# Design review of a minibinder against a DUF4124 protein

The target is a DUF4124 domain-containing protein from Lamprocystis.

Target sequence: MRLSSDTRWLLRVCPGVLAALLAGQPAAEEAAVQVYECHQGGKVTFSDEPCVGTEQTVKIDYSRPDAAQGEDAAFAAQAAEAQAGAVAQAAVLDSEILNLEQQITNQQTERDARVAALRQQLAQGTEDPNPSAWQAAMNQQIDATYNNYNDTILAQRRRLDQLQAQRQSLGSQGQR

Starting binder sequence: NQQERIIRPLRLLIRAIARALARVIARGGSDDDEALIRSLRRQLAPLAPALTEVIKNYDNNKRNNDD

In silico complex, binder last:
């Protein structure tokens, strides 16, 4: 019963032939079940059946819960389902928070670059026959740039505050 | 990339639950196993869409700025 553990080329071999006689607890585990990660149109699903056209095999260690009985088993199952829901919600909120933080940073960077370009033009001067009117128009454009970007940034920060409050509420565990 | 720090743990959890589900199915279902199968499916039900949403957010961020 010695198989090379560092090179499992047997994973490509027909498992039905080997598993028929070598099946112990680990071999039955390896031979019986595969978990597939399916990518379809940007959606990710998990299945114990092969995907249409695309598949990934996953290695996962999972301890089966011991048999709790009666109401204890139902209570444990309900708690696990609630925990899975909380984990899903937290992951989505954390992802949305990071995305929005990046958007705010991008807006601030773009705003500052546009203002810097306008200030460079202002410093270079003009051949306009009315340089005071030109200078006032450039300053008005700088102010408009600040106002347009800052309105967007303010709205995004209010949304970010809402998401962070939701996330913090979730971190308080079960609505406490 | 900070989004990958969210994706990786979520993927690992989903894979752990999915493999447990697959093992229980492969054992051949007793009535007790059917309750466990239903519970594991209900645990996966919110996690798979969450992973899809998080990956979508990652892809949206990456289109403008690469790490």

All structures and binding outcomes here are predicted by computation rather than measured.

## 1. D31R + N65Q

Binder Asp31, in helix 2, has no steady target contact, while Asn65, in the tail, hydrogen-bonds to target Asn106. The mutant scores about level with the starting design, which is retained. Arg31 finds no partner, and in a shifted pose Gln65 only grazes target Gln102, suggesting that the tail's hydrogen bond is dispensable.

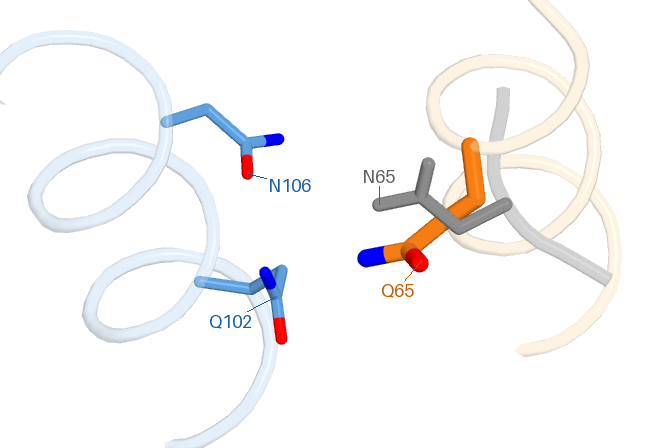
N65Q near target Gln102 and Asn106, with the old side chain gray, the new one orange and target residues blue. These views use one predicted model apiece and draw its polar contacts as dashes; the discussion ignores those that don't recur across predictions.

## 2. R19W + L40W + L47I

Binder Arg19, in helix 1, rests against target Ile60. In helix 2, Leu40 has no steady partner and Leu47 covers target Ala84, Val87 and Ala88. The combination is predicted to be severely damaging and is dropped. No reliable pose emerges, so the cause is uncertain: the tryptophans may be too bulky, or β-branched isoleucine may fit leucine's patch poorly.

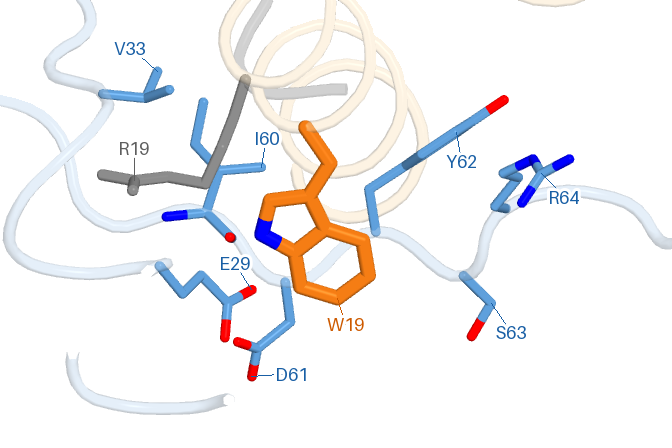
R19W overlaid on the earlier pose, near target Val33, Ile60 and Tyr62.

## 3. R19Y + R23N + I25H

All three substitutions lie in binder helix 1. Arg19 contacts target Ile60, Arg23 skims target Glu29, Val33 and Ile60, and Ile25 just reaches target Asp48. This mutant scores far below the starting design and is discarded. It cannot be placed reliably on the target. Removing two flexible, charged arginines may matter, but no substitution can be singled out.

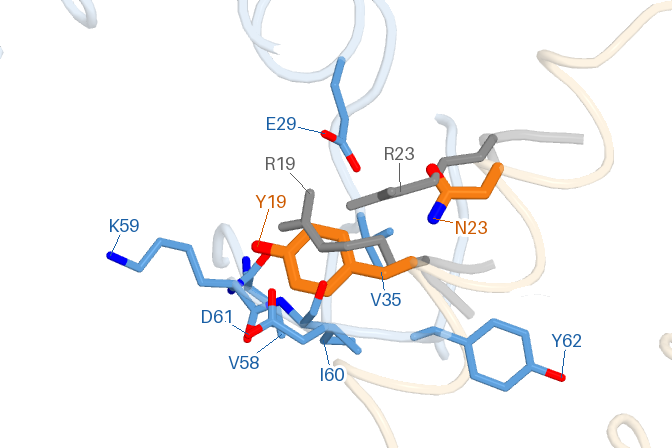
R23N and R19Y overlaid on the earlier pose, near target Glu29, Ile60 and Tyr62.

## 4. A16F + A50Y

Binder Ala16, in helix 1, brushes target Ile60, and Ala50, in helix 2, sits against target Ala88. The mutant is predicted to bind far worse, so the starting design stays. There is no dependable pose to inspect. An alanine facing an alanine lets helices approach closely, and tyrosine may prevent that, though Phe16 could also be responsible.

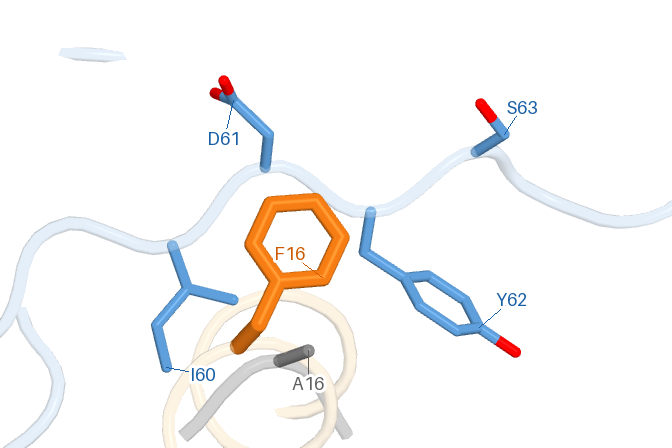
A16F overlaid on the earlier pose, beside target Ile60, Asp61, Tyr62 and Ser63.

## 5. Q3H + V24A

In binder helix 1, Gln3 lies against target Ser95 and Leu98 and hydrogen-bonds to the serine's side chain and backbone. Binder Val24 has no steady target contact. The mutant scores above the starting design and becomes the best design so far, carrying both substitutions forward.

His3 keeps the packing but hydrogen-bonds to target Asn99 instead. Binder Asn57 gains a backbone hydrogen bond with that same asparagine, and binder Val54 reaches target Val92. Binder Leu13 loses target Val87, and binder Arg42 loses its salt bridge to target Glu81. Histidine's flat, polar ring plausibly suits this mixed surface, although an indirect effect of V24A cannot be excluded.

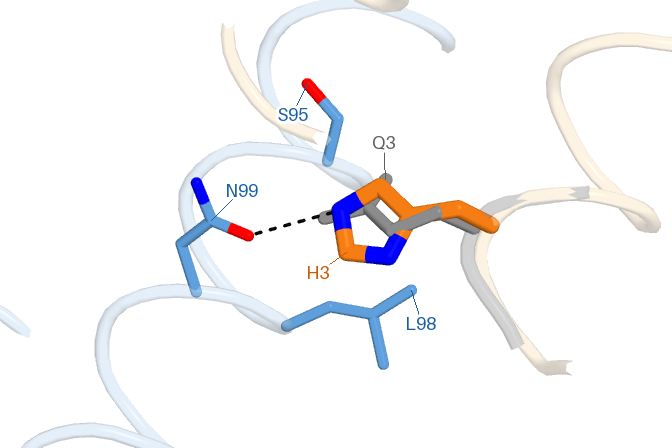
Q3H beside target Ser95, Leu98 and Asn99.

## 6. R42K + A48I + D67Q

Binder Arg42, in helix 2, leans on target Glu81. Neither Ala48 in that helix nor the terminal Asp67 steadily touches the target. The substitutions are predicted to be tolerated without gain and are not kept. The pose shifts, but Lys42 still meets Glu81 and the other two remain unengaged. Lysine's long, positive side chain appears to stand in for arginine.

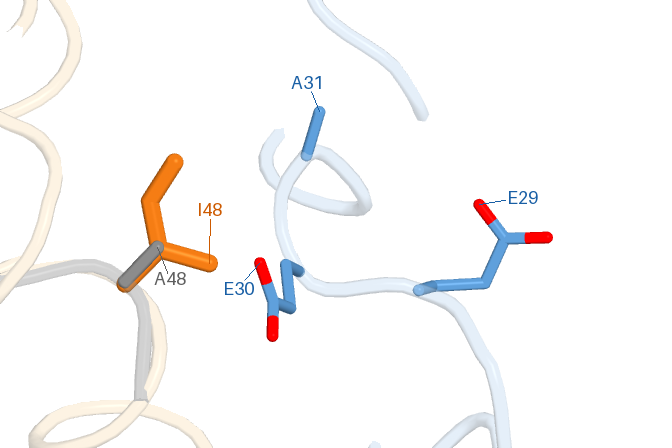
A48I with target Glu29, Glu30 and Ala31.

## 7. D32R + N57D + N61F

In binder helix 2, Asp32 has no steady partner, Asn57 hydrogen-bonds to target Ser95 and Asn99, and Asn61 touches and hydrogen-bonds to Asn99. The mutant scores below the best design so far and is set aside.

Arg32 reaches target Gln69, Phe61 meets target Gln102, and Asp57 keeps its hydrogen bonds. Binder His3 loses its packing with Ser95, and the tail releases target Asn106. A negative charge near target Glu96 may be unfavorable, but the three effects are not separated.

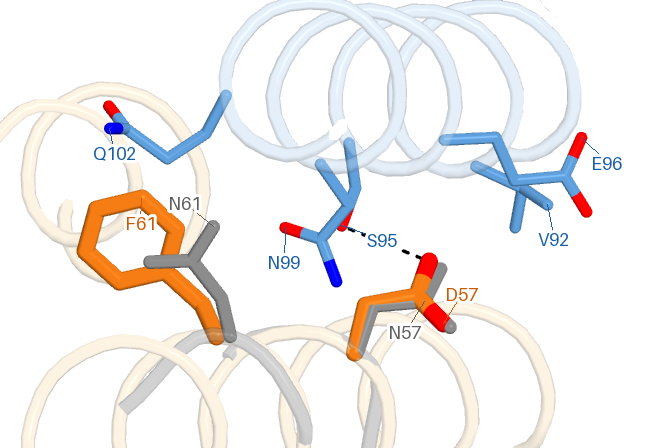
N57D and N61F among target Ser95, Glu96, Asn99 and Gln102.

## 8. I6V + A35V + N57L

Binder Ile6, in helix 1, spans target Ala91, Asp94, Ser95 and Leu98. In helix 2, Ala35 has no steady contact and Asn57 bonds to target Ser95 and Asn99. Predicted binding is worse, and nothing carries forward.

The pose moves, and the shorter Val6 reaches only Ala91 and Asp94. Leu57 touches target Ser95 and Glu96 without hydrogen bonding, and binder His3 loses its bond to Asn99. Both reduced packing and lost polar pairing probably contribute.

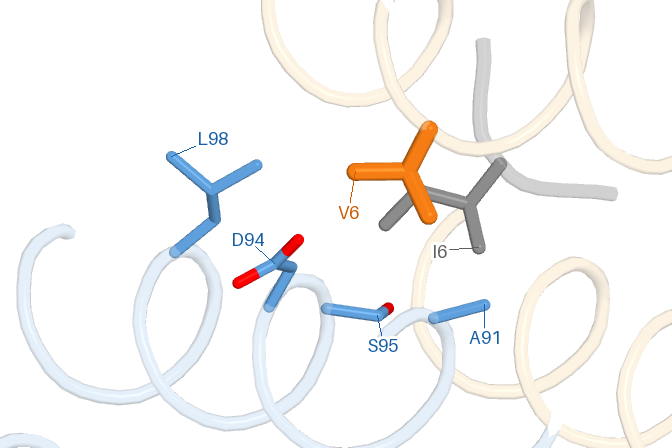
I6V against target Ala91, Asp94, Ser95 and Leu98.

## 9. P9F + L36V + N61T

Binder Pro9, in helix 1, lacks a steady partner. In helix 2, Leu36 touches target Tyr62 and Asn61 bonds to target Asn99. The mutant scores on a par with the best design so far and is not adopted.

In an altered pose, Phe9 finds target Val87, Thr61 keeps the Asn99 bond and adds target Gln102, and Val36 disengages. Binder Leu47 loses Val87, while binder His3 and Asn57 lose their Asn99 bonds. Gains and losses seem to cancel.

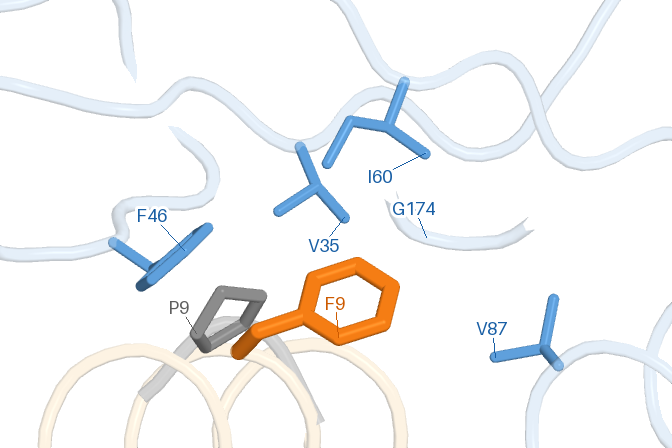
P9F with target Val35, Phe46, Ile60 and Val87.

## 10. L10I + S39Y

Binder Leu10, in helix 1, lightly touches target Val87 and Ala91, and Ser39, in helix 2, hydrogen-bonds to target Glu81. The pair is predicted to be strongly damaging and is rejected.

Ile10 remains marginal, while Tyr39 trades the hydrogen bond for contact with target Ala80. Binder Gln43 comes off target Ala84, and binder His3 loses its bond to target Asn99. The large ring may be what displaces the binder.

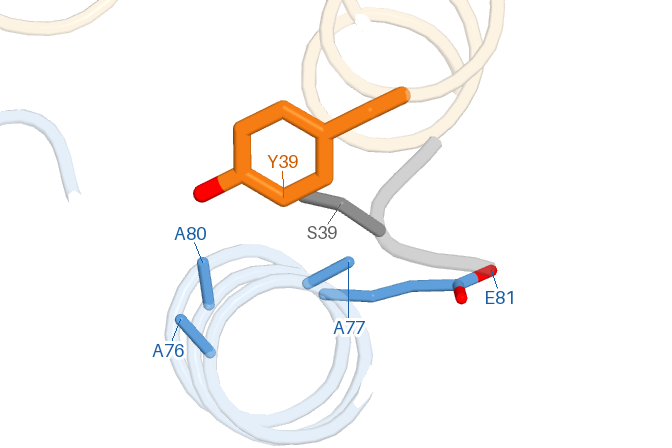
S39Y beside target Ala76, Ala77, Ala80 and Glu81.

## 11. R8A + L12A

Neither Arg8 nor Leu12, both in binder helix 1, steadily contacts the target. Predicted binding is essentially unchanged, and the best design so far stands. The alanines are equally unengaged, and although the pose adjusts, the longer side chains appear unnecessary for the interface.

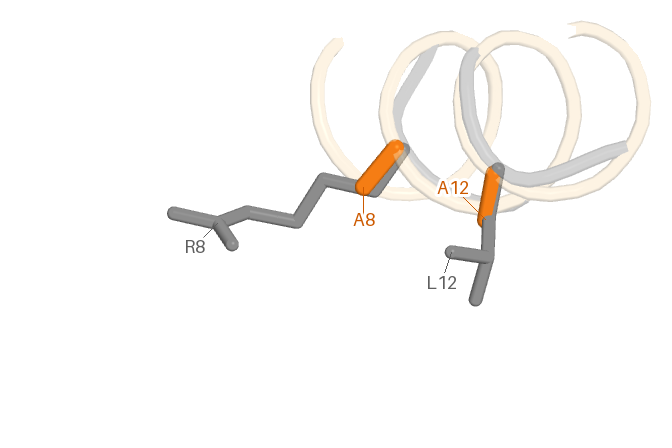
L12A and R8A, with no target residue close enough to draw.

## 12. A16S + A20M + L40V

Binder Ala20, in helix 1, grazes target Tyr62, while nearby Ala16 and Leu40 in helix 2 have no steady target contact. The mutant scores far below the best design so far and is dropped. It has no trustworthy pose, and the old contacts do not explain the loss. Disturbed packing within the binder is one possibility.

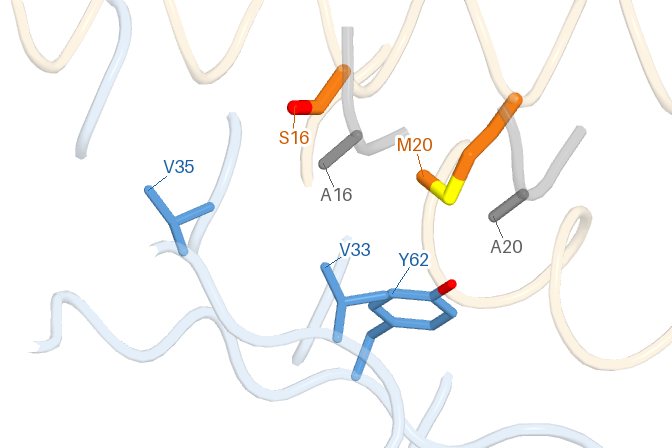
A20M and A16S overlaid on the earlier pose, near target Val33, Val35 and Tyr62.

## 13. R42K + N61F + N65Q

In binder helix 2, Arg42 touches target Glu81 and Asn61 bonds to target Asn99. In the tail, Asn65 contacts target Gln102 and bonds to target Asn106. The set is predicted to be advantageous, and all three substitutions join the best design so far.

In the shifted pose, Phe61 lies across target Leu98, Asn99 and Gln102, Lys42 keeps Glu81, and Gln65 only brushes Gln102. Binder Asn64 gains a backbone hydrogen bond with Asn106, and binder Arg27 no longer sits near the like-charged target Arg64.

The ring's broad packing is the likeliest benefit, since R42K and N65Q each appear in neutral mutants. However, N61F is never tested alone and also appears in the lower-scoring mutant 7, so its value may depend on its neighbors, particularly Asn57.

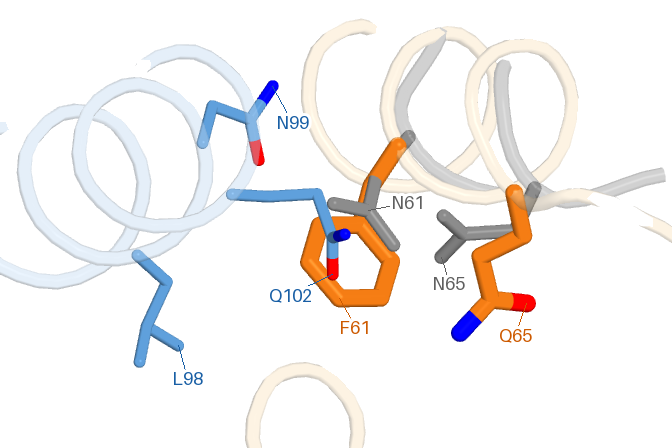
N61F and N65Q beside target Leu98, Asn99 and Gln102.

## 14. I14V + I17F + S39F

In binder helix 1, Ile14 now has no steady partner and Ile17 contacts target Val17. Binder Ser39, in helix 2, skims target Ala77 and Glu81. This mutant is predicted to bind much worse and is not kept. No credible pose results. As in mutant 10, an aromatic ring at binder position 39 may crowd the target helix, though the isoleucine substitutions could contribute.

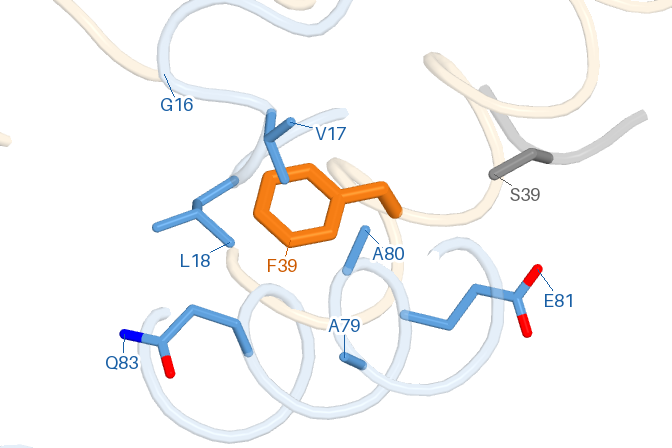
S39F overlaid on the earlier pose, near target Val17, Ala80 and Glu81.

## 15. R11V + I17F

Binder Arg11, in helix 1, has no steady contact in the current pose, and Ile17 rests on target Val17. The mutant scores below the best design so far, which stays in place. Neither new side chain engages the target. The binder shifts, its Leu47 losing target Val87 and its Arg27 again approaching target Arg64. Phenylalanine may fit isoleucine's space poorly, but R11V is not ruled out.

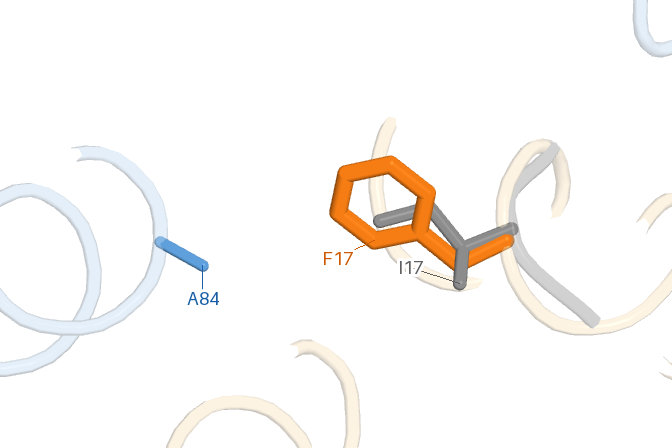
I17F with target Ala84.

## 16. L21Y + R38Q

Binder Leu21, in helix 1, and Arg38, in helix 2, both lack steady target contacts. Their replacement is predicted to be highly damaging and is discarded. The pose is unresolved, and interface contacts offer no explanation. The larger, more polar tyrosine might upset the binder's own fold.

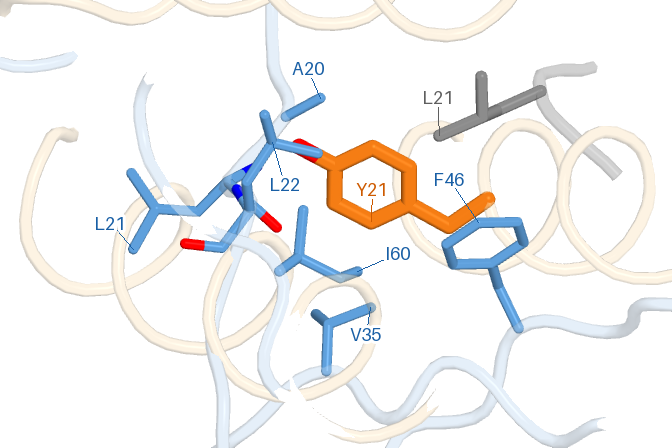
L21Y overlaid on the earlier pose, near target Leu21, Val35, Phe46 and Ile60.

## What the predictions favor

The overall best is mutant 13, which carries Q3H + V24A + R42K + N61F + N65Q. It is predicted to bind better than the starting design, with a confidently modelled interface.

Final binder sequence: NQHERIIRPLRLLIRAIARALARAIARGGSDDDEALIRSLRKQLAPLAPALTEVIKNYDNFKRNQDD

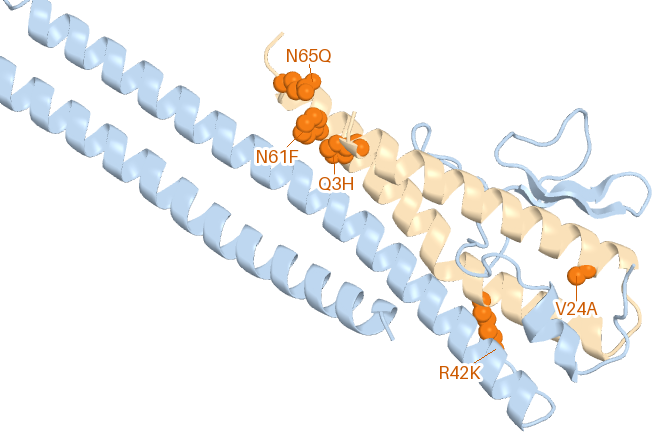
The final complex, with the target pale blue, the binder pale orange and side chains that differ from the start as orange spheres.

The predictions favor a binder that follows the target helix from Ala80 to Asn106. Against its alanine-rich stretch, binder Gln43, Pro46, Leu47, Ala50 and Val54 supply close, mostly nonpolar packing, and either lysine or arginine at binder position 42 meets target Glu81. Binder Ile17 and Ala18 add nonpolar contacts with target Val17 and Phe46.

Around target Ser95, Leu98 and Asn99, the favored chemistry mixes packing with hydrogen bonding. The binder offers a polar ring at position 3, isoleucine at 6, a neutral amide at 57 and, alongside that amide, an aromatic ring at 61.

Because substitutions come in groups, the cautions are inferences. The predictions disfavor aromatics at binder positions 17, 19, 21, 39 and 50, aspartate or leucine at 57, and shortening Ile6. They also favor leaving binder Ala16 and Leu40 alone, since a residue with little target contact is not necessarily free to change.